The target was the HTH-type transcriptional regulator Hpr from Clostridium.

Target sequence: MHKDGVRIARLLASVNKTIHKNMGGMLNDFGFTVPQMMVIGTLLSQDKKMKISELSKAMQLSNSTMSAMLNGLEKRKVIKREKSDKDRRVTYIELEDEYKEIAEQINKKVEDYLESIIKKASYEKVQLIINGLENMQELLDAHNESDNT

Starting minibinder: QMFLFIGLSFAAEQGDDKAFEILNLMSIIILSTKDPEKRERRERVFIQFVLHLDKGKSSDDFDFSDFFKN

Co-folded model of the target and the binder:
């Protein structure tokens, strides 16, 4: 019984790691460095423009290193820069409109990957997997409701 | 959120199981952090750790203390 909880935890971790391993390869197809991907990911998470100084602080990069990396993204039209009308020392960065949808493109790649895997399985096997995950979610939700109110 | 996914995928592709486990735990804590200032600090530490790994440095050499401050 406590043995089943360990098995579930290990299966969840293993499945999640395998999915991410395959997604890492697909993310490389976008042709961005890891620092560049962190910038894109941060801008997507903020859902607004950011100061260059905020990015430099978050990434612990010098202004010259940050500027060189952003030049590459700007040249590819991934980001755009805007100087503050109020203070010319302040420069803002935001994703170009075309790249605001990159999170949706990544989500679609995850979905396509999972579809390619389950296409090889019977309808019954796929339903067992879905039902198992739904049952797990129901147990977690019930526990959280009873844990504190 | 998207940078969390990217960091996990990077570590998994590198085959760095320890880093993946650490990043996964950090992601869970970040997503459950309600205080915006604390969440933002934790997000910065996550980003710094991914960049640390990208430089080829070990998880053992990274200082996580800012992640766990109240």
């Amino acid at each position: 019984m406590h043995k089943d909880g360990v098995r579930i935890a290990r299966l969840l971790a293993s499945v999640n790691k395998t999915i991410h391993k395959n997604m890492g390869g697909m993310l490389n197809d976008f042709g961005f460095t890891v620092p560049q991907m962190m910038v894109i990911g941060t801008l997507l998470s903020q859902d607004k423009k950011m100061k260059i100084s905020e990015l430099s602080k978050a990434m612990q990069l010098s202004n010259s290193t940050m500027s060189a990396m952003l030049n590459g993204l700007e040249k590819r039209k991934v980001i755009k820069r805007e100087k503050s009308d109020k203070d010319r020392r302040v420069t803002y960065i935001e994703l170009e409109d075309e790249y605001k949808e990159i999170a949706e493109q990544i989500n679609k790649k995850v979905e396509d990957y999972l579809e390619s895997i389950i296409k090889k399985a019977s309808y019954e096997k796929v339903q067992l997997i879905i039902n198992g995950l739904e049952n797990m979610q129901e147990l977690l939700d019930a526990h959280n409701e009873s844990d504190n109110t | 959120q998207m940078f969390l996914f990217i960091g996990l995928s990077f570590a998994a592709e590198q085959g760095d199981d320890k880093a993946f486990e650490i990043l996964n735990l950090m992601s869970i804590i970040i997503l459950s952090t309600k205080d915006p200032e604390k969440r933002e600090r934790r997000e910065r530490v996550f980003i710094q750790f991914v960049l640390h790994l990208d430089k080829g440095k070990s998880s053992d050499d990274f200082d996580f203390s800012d992640f766990f401050k109240n």

All structures were computed, and any gain, loss or lack of change in binding was a prediction rather than a measurement.

The first step, F5E/G7S/F20M, ranked far lower than the starting design, which served as the reference. The variant could not be placed reliably on the target. Originally, binder F5 had lain against target H20, M23, L27, I106 and V110, binder G7 had grazed M38, and binder F20 had rested on K17 and H20. A charged glutamate probably suited the largely nonpolar site of F5 poorly, but the three swaps could not be separated.

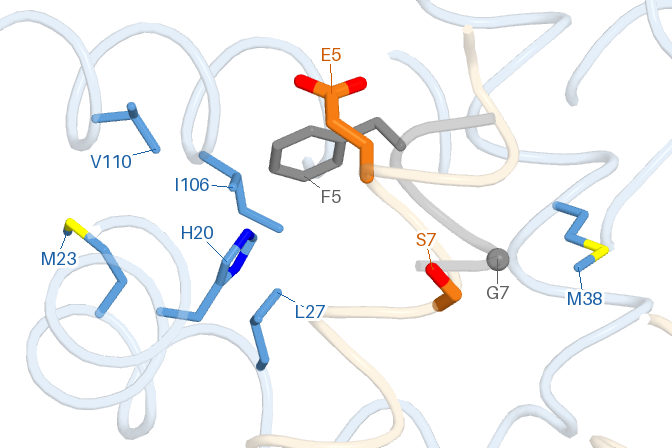
F5E and G7S are shown with target H20, M23, L27, M38, I106 and V110, with old side chains in gray, new ones in orange and target residues in blue. Here and below, any dashes link polar atoms that lie close in one sampled model; the description keeps to bonds found in a majority of the models.

With F5L alone, the modelled interaction got weaker. Leucine retained only target M23 from the site that phenylalanine had filled. Nearby, binder Q1 lost its backbone hydrogen bond to target S45, and binder F3 lost contact with M38 and S45. Being hydrophobic was evidently not enough here, and the size of the ring seemed to matter.

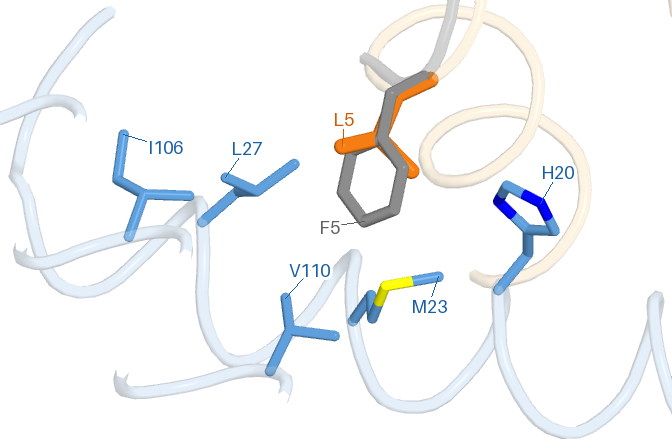
F5L is shown with target H20, M23, L27, I106 and V110.

R44Q/D54R, in the binder's third helix, gave a predicted loss. The new side chains met the same target residues as the old ones, A58 and V34 respectively, so local contacts did not explain the result. Elsewhere, binder N24 gained a hydrogen bond to target N16, while binder Q1 and M2 lost their backbone bonds to S45 and binder F3 left G41.

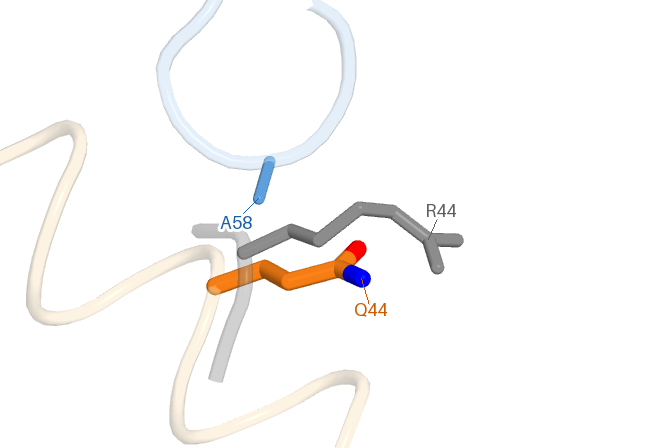
R44Q is shown with target A58.

F20Q, in the second helix, also ranked lower. Glutamine stayed against target K17 but no longer reached target H20. Binder F5 and S9 both lost contact with M23, and S9 lost its backbone hydrogen bond to H20, although the bond from binder N24 to N16 appeared again. The aromatic ring may have steadied this region by covering the lysine's aliphatic stem and the histidine together.

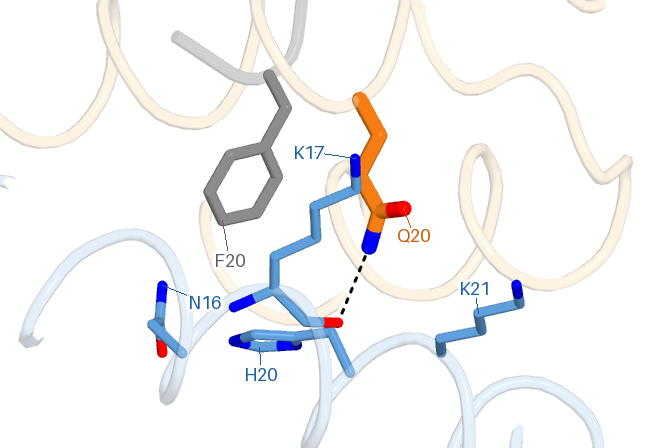
F20Q is shown with target N16, K17, H20 and K21.

A12P weakened the modelled interaction. Proline touched target H20 and K21 just as alanine had, but the backbone hydrogen bonds from binder M2 to S45 and from binder S9 to H20 disappeared. Because proline lacks the amide hydrogen that a helix relies on, it may have disturbed the binder's first helix.

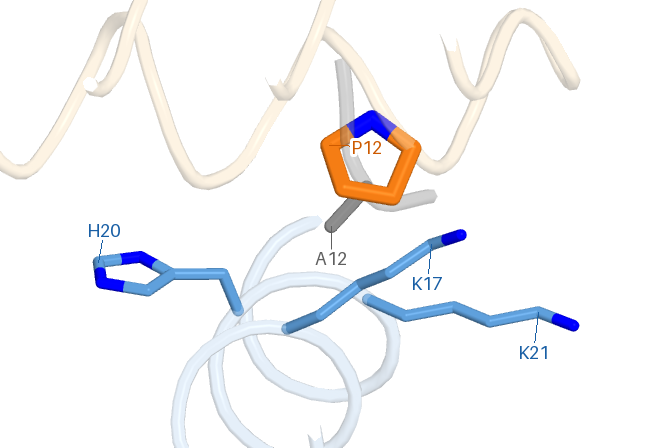
A12P is shown with target K17, H20 and K21.

A predicted loss followed S9L. Serine had hydrogen-bonded to target H20 and touched M23, whereas leucine made only nonpolar contacts, with H20, M23 and L27. Binder F5 exchanged L27 for M26, and binder N24 bonded to N16. The added hydrophobic surface apparently did not compensate for the missing hydrogen bonds at position 9.

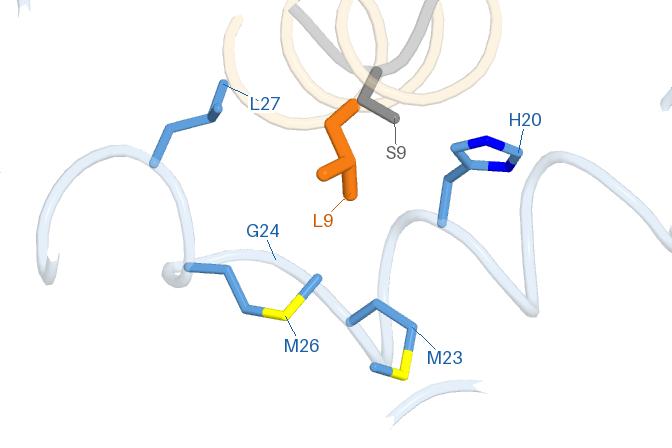
S9L is shown with target H20, M23, G24, M26 and L27.

F5L/F46Y ranked below the reference. Leucine again reached only target M23, and binder position 46 had no persistent target contact as either phenylalanine or tyrosine. Binder Q1 and M2 lost their backbone bonds to S45, and M2 left A103. Since F5L had ranked lower by itself, it was the likely cause, and F46Y did not rescue it.

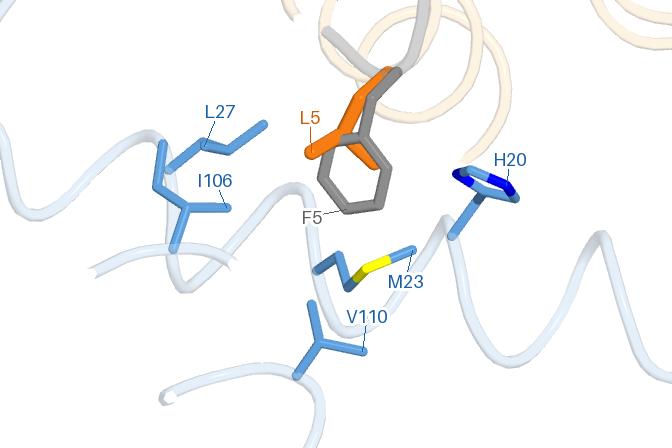
F5L is shown with target H20, M23, L27, I106 and V110.

For A12M/D17N/F20N, the predicted loss was large. Binder M12 kept target H20 but not K21, the salt bridge from binder position 17 to target K17 became an ordinary hydrogen bond, and binder N20 only brushed K17. Binder F10 picked up L27, N28 and M37, while its neighbours F5 and I6 lost L27 and M38 respectively. Giving up both a charge pair and an aromatic ring beside target K17 was plausibly costly, though no single swap could be blamed.

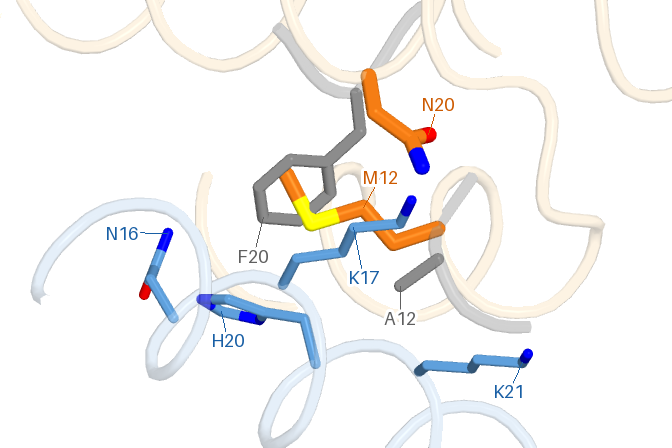
A12M and F20N are shown with target N16, K17, H20 and K21.

L8M/D17E/N24S left the ranking essentially unchanged, and the reference was retained. Methionine lay against target H20 as leucine had, and glutamate preserved the salt bridge to target K17. Serine gave up only the marginal contact of binder N24 with N16. These conservative swaps suggested that either acidic side chain could serve at binder position 17.

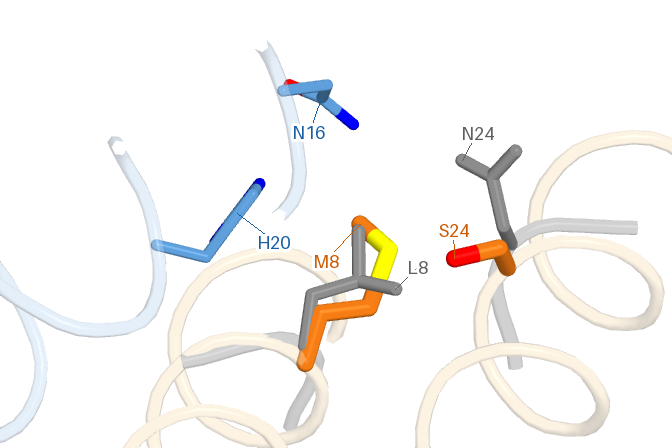
L8M and N24S are shown with target N16 and H20.

The modelled interaction became much weaker with D17Q/I47Q. Binder Q17 touched and hydrogen-bonded to target K17 but could not form a salt bridge. Binder I47 had sat against target M38 and M59, whereas glutamine kept M38, lost M59 and bonded to T42. Backbone bonds from binder Q1 and M2 to S45, and from S9 to H20, also vanished, although the Q1 side chain now bonded to S45. Both the lost charge and the polar group introduced beside the methionines may have contributed.

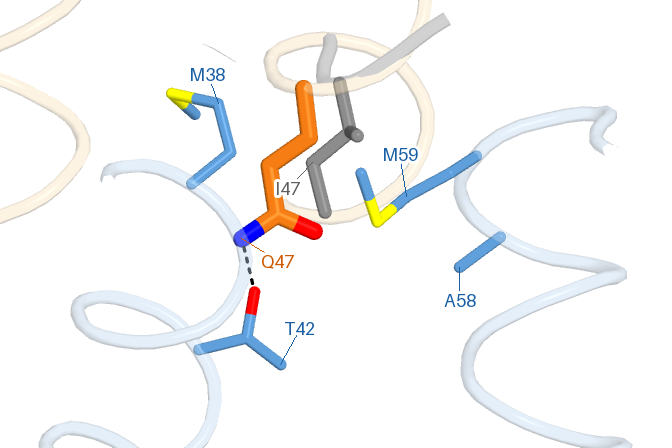
I47Q is shown with target M38, T42, A58 and M59.

S9Q ranked higher and became the new reference. Like serine, glutamine hydrogen-bonded to target H20, but it also bonded to the backbone of H20 and M23 and lay against H20 and L27. Binder I6 gained L27 and binder E13 gained a bond to the backbone of G25, while F5 traded M23 and L27 for M26. Glutamine seemed to combine the reach of leucine with the polarity of serine, its amide being well suited to donating bonds to backbone carbonyls.

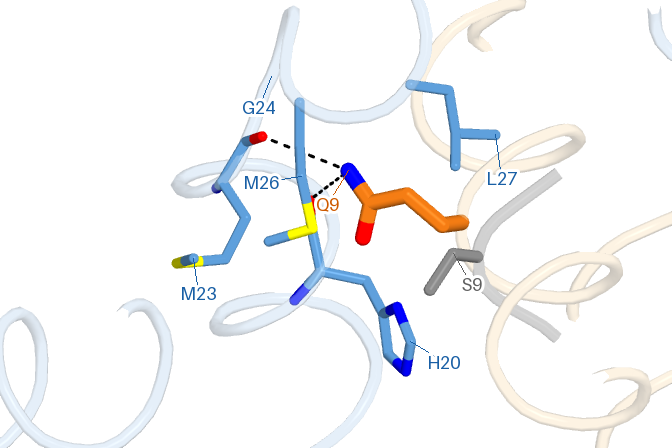
S9Q is shown with target H20, M23, G24, M26 and L27.

L8R/F10W brought a predicted gain over that design, and both swaps were carried forward. Arginine kept leucine's contact with target H20 and added a hydrogen bond to it, while tryptophan rested on V34 as phenylalanine had. Binder Q9 gained a bond to the backbone of target G24, and binder E13 moved its backbone partner from G25 to N28. Binder M2 lost G41 and A12 lost K21. The added polar contacts offered a plausible explanation, but neither swap was tested alone.

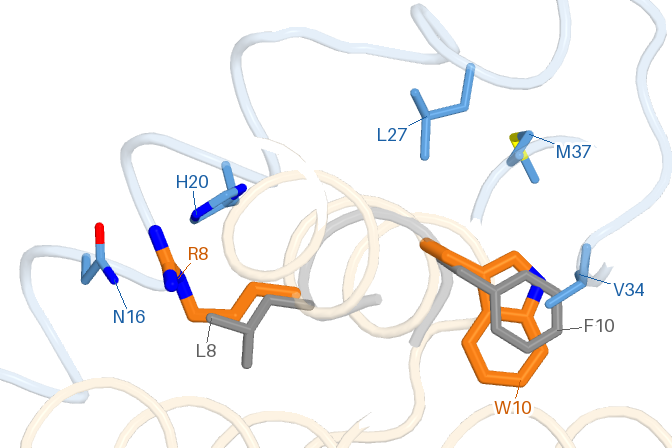
L8R and F10W are shown with target N16, H20, L27, V34 and M37.

With L31E/S32N/Q48E, the modelled interaction got stronger, and this variant became the reference. Binder position 31 had no lasting target contact before or after, and binder N32 came only into light contact with target L140 and N144. Binder Q48 had bonded to the backbone of M59 and touched Q60, whereas glutamate hydrogen-bonded to Q60. These modest changes did not clearly account for the result or single out one swap.

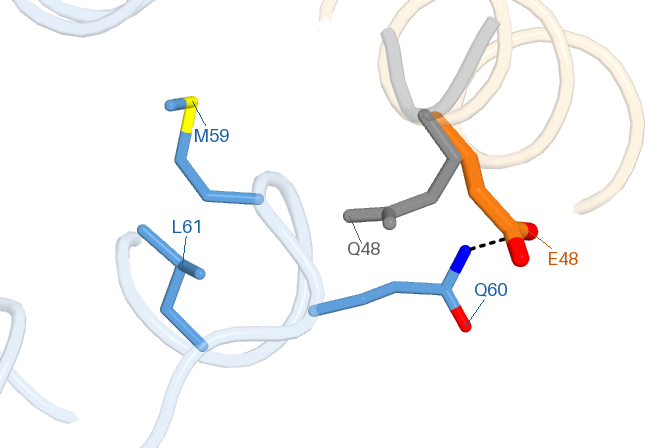
Q48E is shown with target M59, Q60 and L61.

Q9L/R44L/E48R ranked far lower. Binder L9 lay against target H20, M23, M26 and L27 but made none of glutamine's hydrogen bonds. Binder L44 kept only A58, removing an unfavorable approach to the like-charged K57 but also the contacts with K57 and Q60. Binder R48 bonded to the backbone of A58 instead of to Q60, and binder K34 left N144. The earlier S9L result pointed to leucine at position 9 as a probable contributor, though the other swaps may have shared the cost.

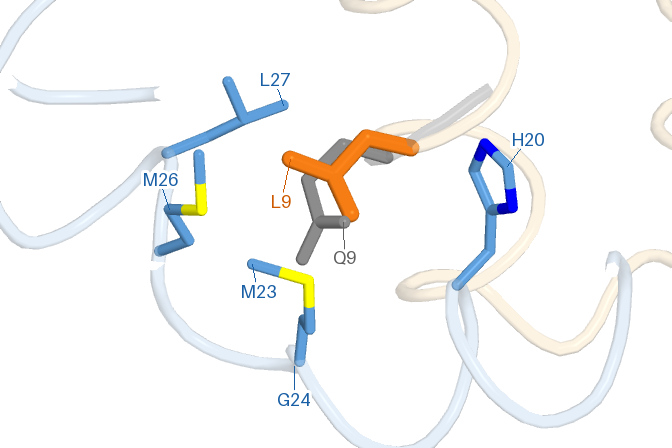
Q9L is shown with target H20, M23, G24, M26 and L27.

Q9E alone produced a large predicted loss. Glutamate kept a hydrogen bond to target H20 but lost the bonds to the backbone of H20 and G24 and the close fit against H20, M23 and L27. Binder E13 also lost its hold on M26 and L27, while gaining a bond to N28. Glutamate has nearly the shape of glutamine, so the likely cause was its charged carboxylate, which cannot donate hydrogen bonds to carbonyls and is costly to bury.

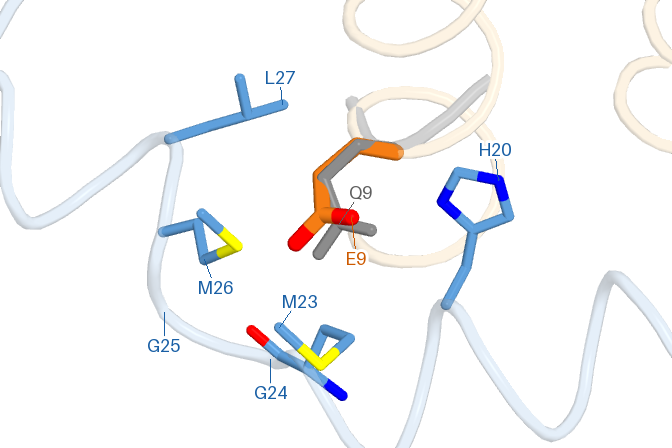
Q9E is shown with target H20, M23, G24, G25, M26 and L27.

E13Y ranked far below the reference, and the model found no dependable binding arrangement for it. Binder E13 had nestled against target G25 and L27 and hydrogen-bonded to the backbone of M26, L27 and N28. A carboxylate can accept bonds from a run of backbone amides at the start of a helix, which a bulky, neutral tyrosine probably could not reproduce.

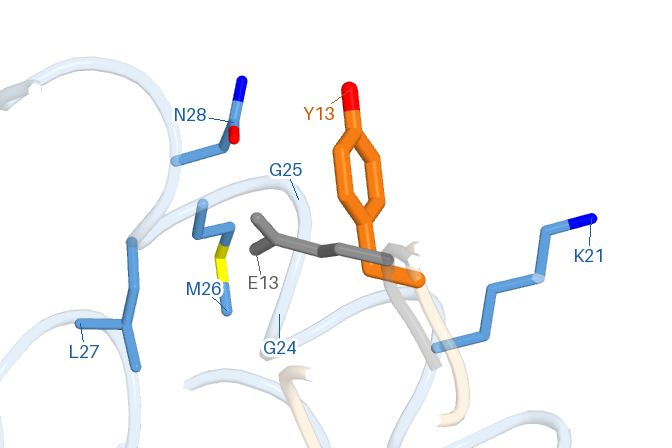
E13Y is shown with target K21, G24, G25, M26, L27 and N28.

The best design overall carried L8R/S9Q/F10W/L31E/S32N/Q48E. It ranked far higher than the starting design, and its interface was predicted with confidence.

Final sequence: QMFLFIGRQWAAEQGDDKAFEILNLMSIIIENTKDPEKRERRERVFIEFVLHLDKGKSSDDFDFSDFFKN

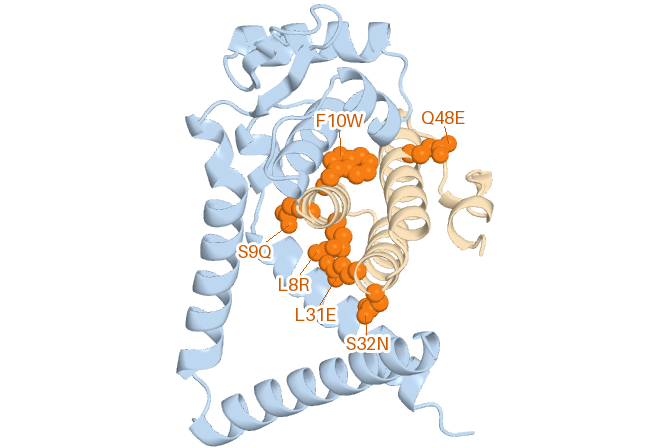
The final complex is shown with the target in pale blue, the binder in pale orange and the side chains that differ from the start as orange spheres.

The predictions favored a binder whose first helix combined hydrophobic bulk with precisely placed polar groups. Single swaps supported a large aromatic at binder position 5, against target H20, I106 and V110, and another at position 20, over N16, K17 and H20. They also supported glutamine at position 9, donating hydrogen bonds to the target backbone around H20 and G24, and glutamate at position 13, facing the backbone from M26 to N28. Evidence from combined swaps was less direct, but favored an acid at binder position 17 to pair with target K17 and a nonpolar residue at 47 against M38 and M59. R8, W10, E31, N32 and E48 were favored only within their groups. Binder M2 and I6, which were never varied, supplied further hydrophobic contact, M2 with target L44, A103 and I106 and I6 with L27, M37 and M38.

The predictions argued against shrinking or charging binder position 5, placing leucine or an acid at 9, putting proline at 12 or tyrosine at 13, and replacing the ring at 20 with a polar side chain. More tentatively, they also disfavored neutralizing position 17 or making position 47 polar.